Design review of a minibinder against a bacterial rubrerythrin domain

A phenylalanine on the surface of a target helix lay at the centre of the site, with a tyrosine beside it and charged side chains around the rim. The target was a bacterial rubrerythrin diiron-binding domain-containing protein, and the binder had 67 residues in three helices. Every structure and binding outcome described here was computed, not measured.

Target sequence: MPMAVNVKTGETILNAIKAEMEGRDFYLAAAQKVRNPLVRRRLLGLADDEMEHRNTLSRLYWAQTGMEPGEAKSENREGVDPDVARMSMENILLLAMENEKNAAKVYDEMAGKADDARARGFLEYLADMERGHYEILSNELDLIKSRPGWENQEIEN

Starting binder: MSRWERKFEALSEEEKRQALDLGEEALRAIFGPLADDGSDPLSLFSESERISFAAFQYKRYVAAAAR

In the starting model, binder L27, F31, F45 and F53 gathered around that phenylalanine, target F122, while binder E49, S52, F53 and F56 met target Y125. At the rim, binder R3, E25 and R60 formed salt bridges with target D128, R118 and E124, respectively. Each round made substitutions in the reference, meaning the best binder so far, and was compared with it.

Round 1. A26T replaced an alanine in binder helix 2 that only grazed target R118. Predicted binding was stronger, and the variant became the reference. Binder T26 rested against R118, so the larger side chain probably filled a gap beside the arginine's aliphatic stem.

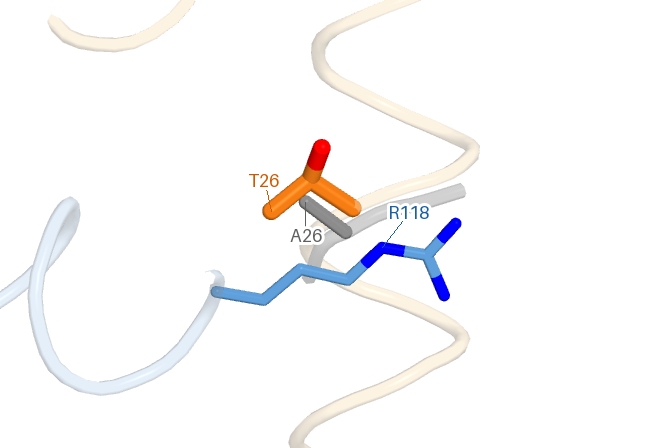
A26T is shown with the old side chain in gray, the new one in orange and target R118 in blue. The close-ups each come from a single predicted structure, whose polar contacts are dashed; the text follows the consensus of the predictions, so the two can differ.

Round 2. F45W, F56E and R60N were made together. Binder loop residue F45 had brushed target T56, R59 and F122; in helix 3, binder F56 had lain across target E124, Y125 and D128, and binder R60 had paired with E124. Predicted affinity fell sharply, and the reference was kept. The variant could not be placed reliably. Putting a carboxylate beside two target acids while removing a positive charge was a plausible cause, though no substitution was isolated.

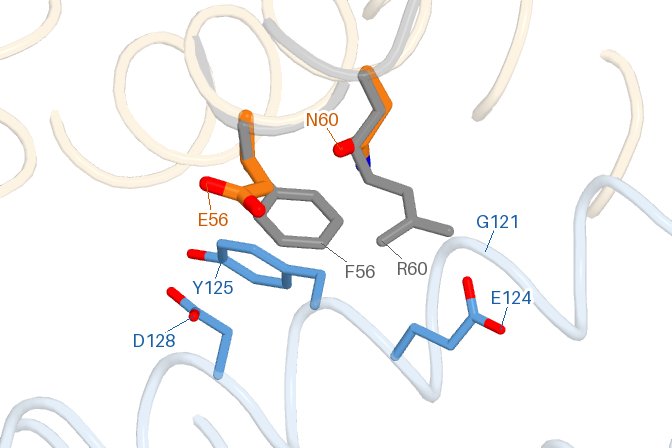
F56E and R60N are laid onto the earlier pose beside target G121, E124, Y125 and D128.

Round 3. F31M, L34I and F53L altered the binder's hydrophobic face. F31 had contacted target R59 and L60, L34 had met target P2, W62 and A63, and F53 had leaned on target F122 and Y125. The variant ranked far lower and was dropped. In a shifted pose, binder M31 touched target R59 and A63, binder I34 lost steady contact, and binder L53 kept its predecessor's partners. New packing appeared elsewhere, but binder S52 lost its hydrogen bond to target Y125. All three replacements were hydrophobic, which suggested that shape mattered too.

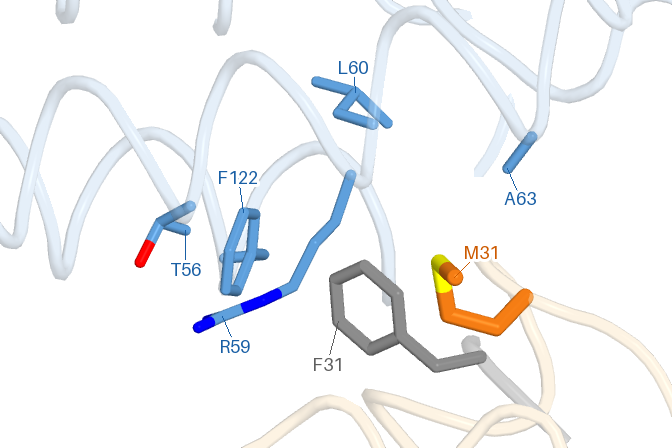
F31M is shown with target T56, R59, L60, A63 and F122.

Round 4. D37E lengthened an acidic binder loop residue that had no lasting contact with the target. Predicted binding was essentially unchanged, and D37 stayed. The glutamate also found no partner, so the interface probably saw little difference.

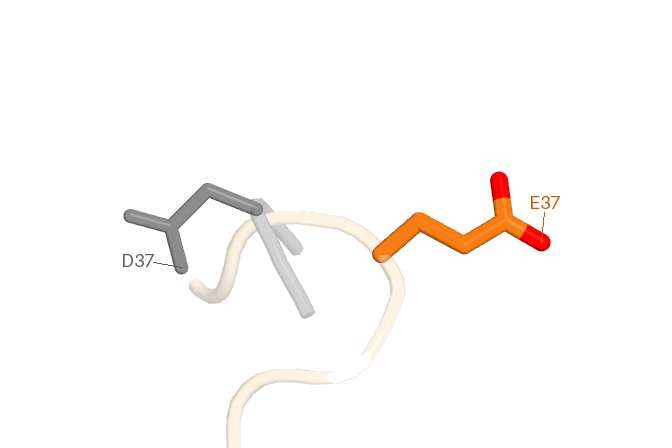
D37E is shown with no target residue near enough to draw.

Round 5. E25K, F31L and F53L were combined. In the reference, binder E25 had no steady partner, F31 lay against target R59 and L60, and F53 against target F122 and Y125. The variant was predicted to bind much more weakly and was set aside. No dependable pose emerged. Both this round and round 3 removed the rings at binder positions 31 and 53, hinting that at least one was needed, although the charge reversal could also have contributed.

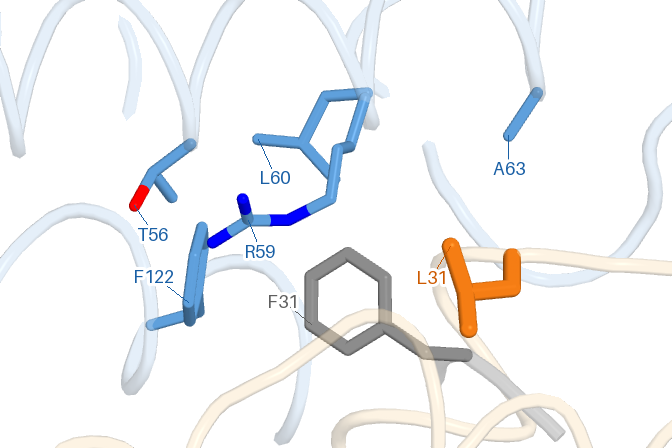
F31L is shown among target T56, R59, L60, A63 and F122.

Round 6. D21E and E25D in binder helix 2 accompanied Q57L in helix 3. None of the old residues had touched the target consistently. Predicted affinity rose, and all three substitutions were carried forward. Binder L57 now sat against target G121, while both new acids remained unengaged. Binder Y61 also gained a hydrogen bond to target E124, and binder E49 packed against target E52. Glycine leaves a shallow hollow on a helix, and covering it with leucine was the likeliest explanation, though Q57L was not tested alone.

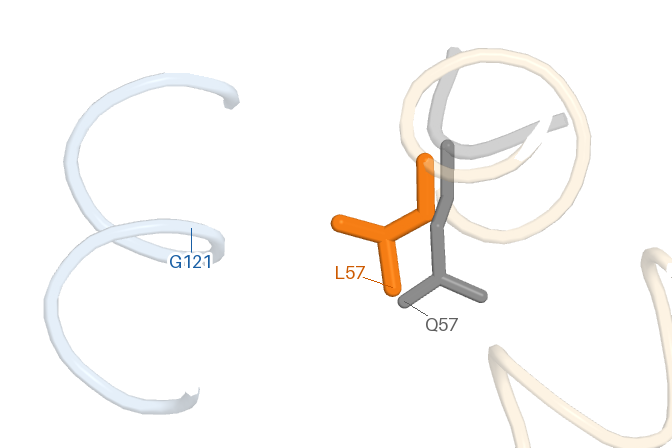
Q57L is shown beside target G121.

Round 7. K16R exchanged one basic residue for another at a binder helix 2 position with no stable target contact. The design ranked about level with the reference, which was retained. Arginine likewise stayed off the target, consistent with a position outside the interface.

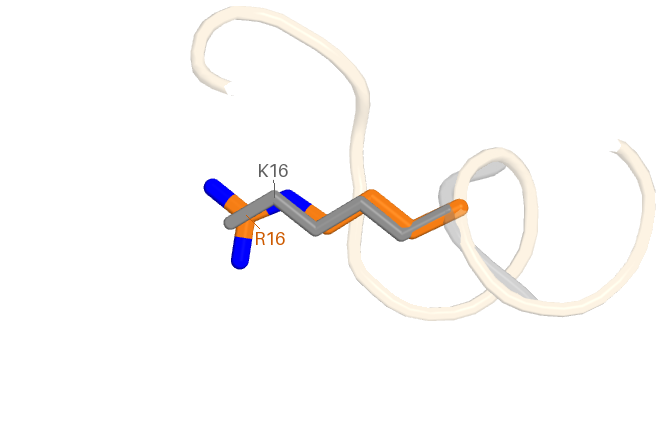
K16R is shown without any target residue in drawing range.

Round 8. E49Q neutralized a binder helix 3 glutamate that had pressed against the similarly charged target E52. Predicted affinity held steady, and the substitution was not adopted. Binder Q49 only skimmed target E52, T56 and Y125. Any relief of repulsion may have been offset by looser packing.

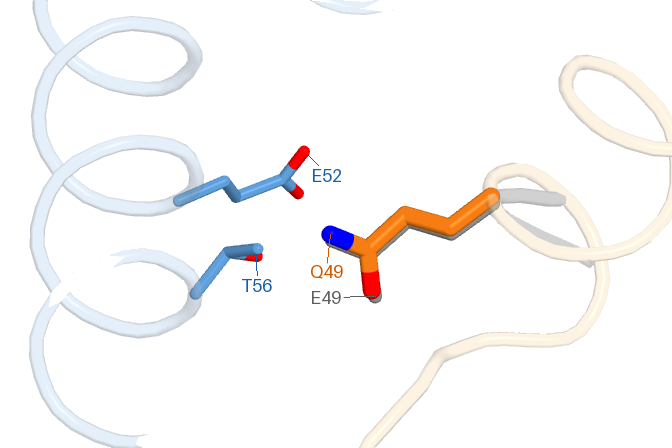
E49Q is shown with target E52 and T56.

Round 9. L44Q changed a binder loop leucine that had lain along target R59 and hydrogen-bonded to it through the backbone. There was little change in predicted binding, so L44 remained. Glutamine also packed and hydrogen-bonded there, suggesting that the position tolerated a polar side chain. Elsewhere, binder R3 lost its hydrogen bond to the backbone of target D128.

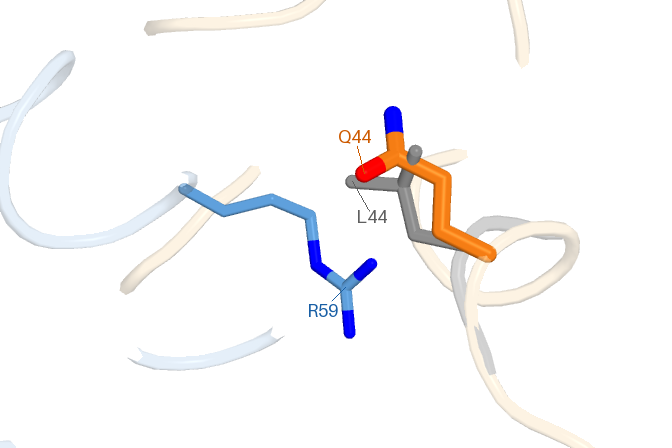
L44Q is shown next to target R59.

Round 10. I30Y, F45H, F56R and R60N were introduced together. Binder I30 had nestled among target R118, A119 and F122, and binder F45 had lightly touched target T56 and R59. Binder F56 had covered target E124, Y125 and D128, with binder R60 salt-bridged to E124. Predicted binding was far weaker, and the reference stood. With no trustworthy pose, the cause remained uncertain. Tyrosine may have crowded position 30, and, as in round 2, the binder had lost F45, F56 and R60 at once.

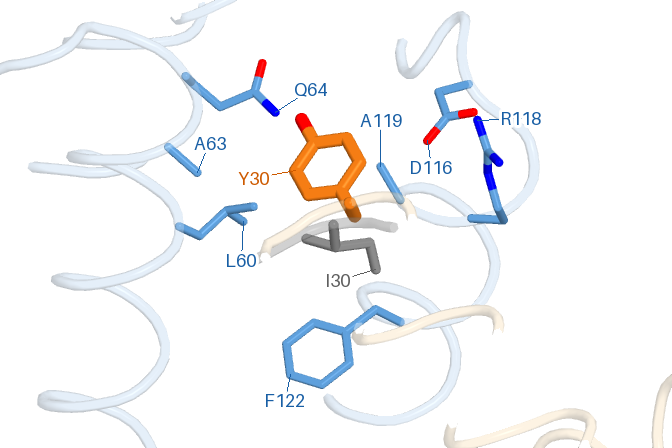
I30Y is laid onto the earlier pose near target L60, A63, Q64, D116, R118, A119 and F122.

Round 11. W4A, L34F and L44P changed binder helix 1, helix 2 and the loop. W4 had packed against and hydrogen-bonded to target D128, L34 had touched target R59, W62 and A63, and L44 had engaged target R59. The variant ranked much lower and was discarded. Binder A4 made no steady contact, and neighbouring R3 lost its salt bridge and hydrogen bond to target D128. Binder F34 missed target A63, while binder P44 still touched R59 but lacked the hydrogen bond. Release of helix 1 from the target was a likely contributor, inseparable from the other losses.

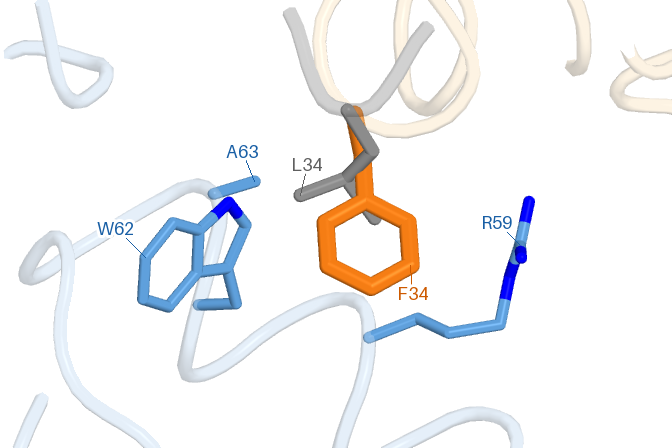
L34F is shown with target R59, W62 and A63.

Round 12. R3P, A29L and F56E placed a substitution in each binder helix. R3 had held target D128 by a salt bridge and a hydrogen bond, A29 had touched target R118, and F56 had spanned target E124, Y125 and D128. Predicted affinity fell steeply, leaving the reference in place. The binder's position was too uncertain to read contacts. F56E again aimed an acid at an acidic patch, and proline could not replace arginine's charge, so either might have been costly.

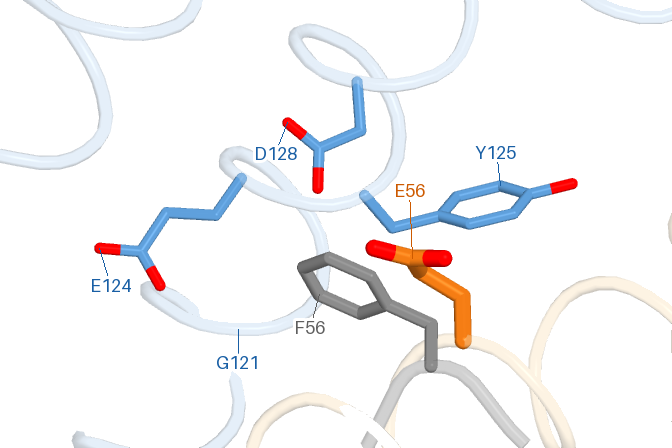
F56E is shown with target G121, E124, Y125 and D128.

Round 13. G32A added a methyl group to a binder helix 2 glycine that had no regular target contact. The variant was predicted to bind more tightly and became the reference. A32 itself stayed clear of the target, but adjacent binder P33 now met target A63. Alanine restricts the backbone more than glycine does and may have steadied this stretch in a shape suited to the site.

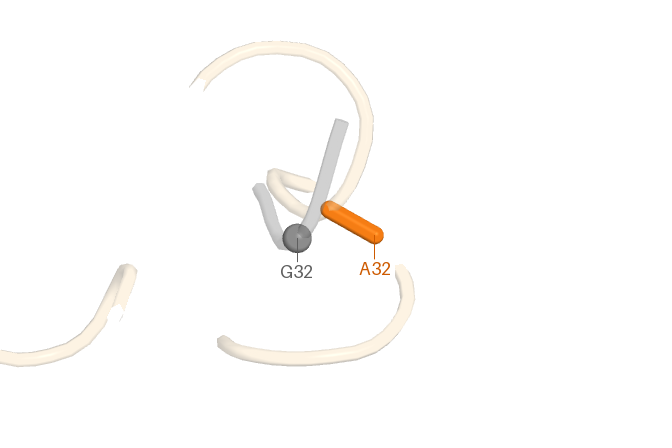
G32A is shown with no target residue close enough to appear.

Round 14. A29V enlarged a binder helix 2 alanine that had rested on target R118. The ranking hardly moved, and the reference was unchanged. Valine touched the same arginine and found no further partner, so its extra bulk apparently added little.

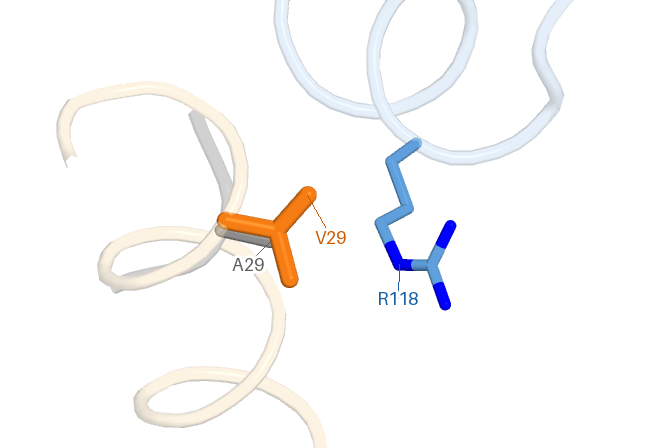
A29V is shown beside target R118.

Round 15. A29V, E49Q, F53L and A54S were made together. Binder A29 had contacted target R118, E49 had abutted target E52, F53 had met target F122 and Y125, and A54 had no steady partner. Predicted binding was stronger, and all four entered the reference. Binder Q49 hydrogen-bonded to target E52 and T56, binder V29 and L53 preserved the earlier packing, and S54 remained unengaged. Binder D25 gained a salt bridge to target R118, while binder R3 lost its hydrogen bond to target D128 and binder R60 its packing against target E124. A29V and E49Q had each been neutral alone, so the gain presumably involved the other substitutions or the combination. Perhaps the smaller L53 let Q49 settle closer. F53L was evidently tolerable with binder F31 present, which pointed toward the loss of F31 in rounds 3 and 5.

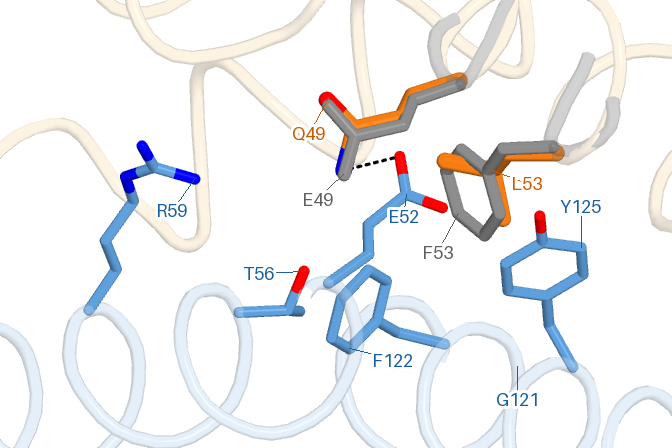
E49Q and F53L are shown with target E52, T56, R59, G121, F122 and Y125.

Round 16. V29Y put an aromatic ring where the binder's valine had touched target R118. Predicted affinity stayed about the same, and V29 was kept. Tyrosine maintained that contact and reached target D116, packing against it and forming a hydrogen bond. The added contacts did not explain the flat result.

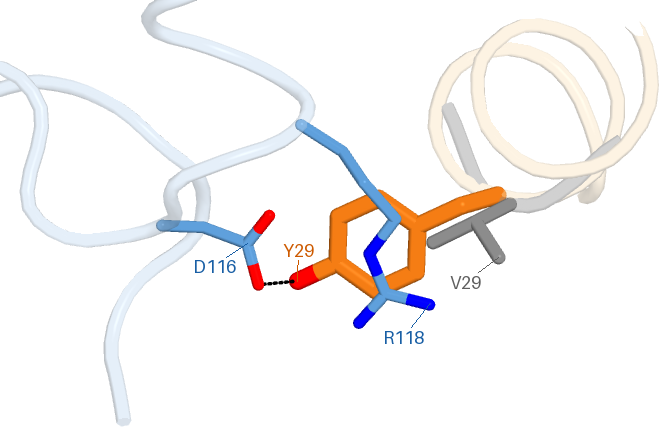
V29Y is shown with target D116 and R118.

Round 17. I30A, L34Y and L57F resized three aliphatic binder residues. I30 had fitted against target R118, A119 and F122, L34 against target R59, W62 and A63, and L57 against target G121. The variant ranked far lower and was not retained. Binder A30 merely grazed target A63, binder Y34 no longer reached that residue, and binder F57 touched target G121 and F122. Binder Q49 also lost its hydrogen bond to target T56. The space vacated by isoleucine probably hurt, although either new ring could have shared the blame.

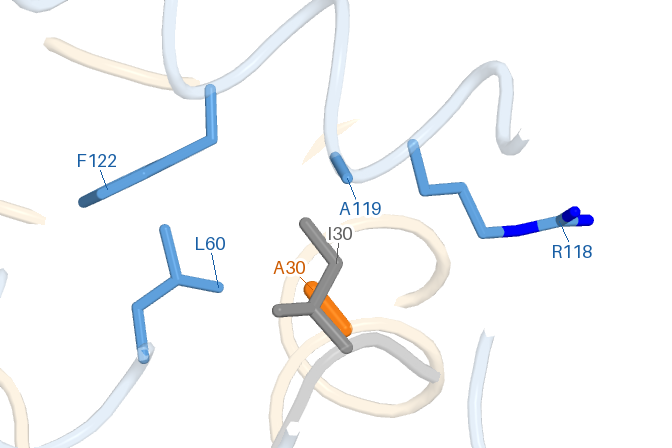
I30A is shown with target L60, R118, A119 and F122.

The best design overall came from round 15 and ranked far higher than the start, with a confidently predicted interface. It carried D21E, E25D, A26T, A29V, G32A, E49Q, F53L, A54S and Q57L.

Final binder: MSRWERKFEALSEEEKRQALELGEDTLRVIFAPLADDGSDPLSLFSESQRISLSAFLYKRYVAAAAR

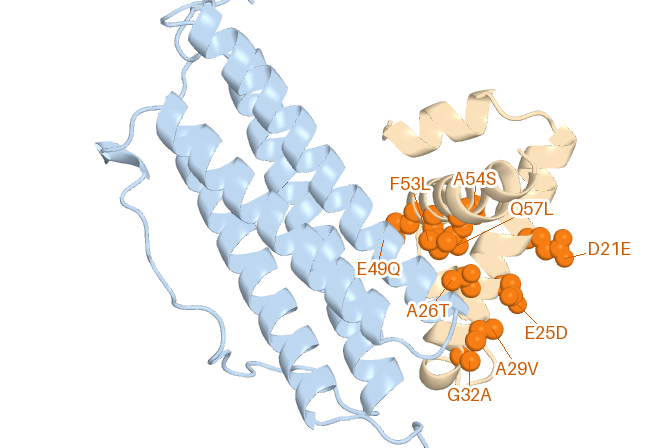
The final complex is shown with the target in pale blue, the binder in pale orange and the side chains that differ from the start as orange spheres.

The predictions favored a closely fitted hydrophobic centre, with binder L27, branched I30, aromatic F31 and leucine or phenylalanine at 53 around target F122. Flanking it were binder L34 against target R59, W62 and A63, binder F56 across target Y125 and its acidic neighbours, and binder L57 over target G121. At the rim, the favored design offered complementary polar groups: binder R3 and W4 to target D128, binder R60 and Y61 to target E124, and neutral binder Q49 to target E52 and T56. Only the binder's T26, against target R118, and A32, off the interface, raised predicted affinity as lone substitutions, while binder positions 29 and 44 tolerated some variety.

The evidence on what to avoid came entirely from combined substitutions. Within that limit, the predictions disfavored binders that put a charge at 56, shrank or greatly enlarged I30, lost the F31 ring, reshaped L34, or gave up the side chains holding target E124 and D128.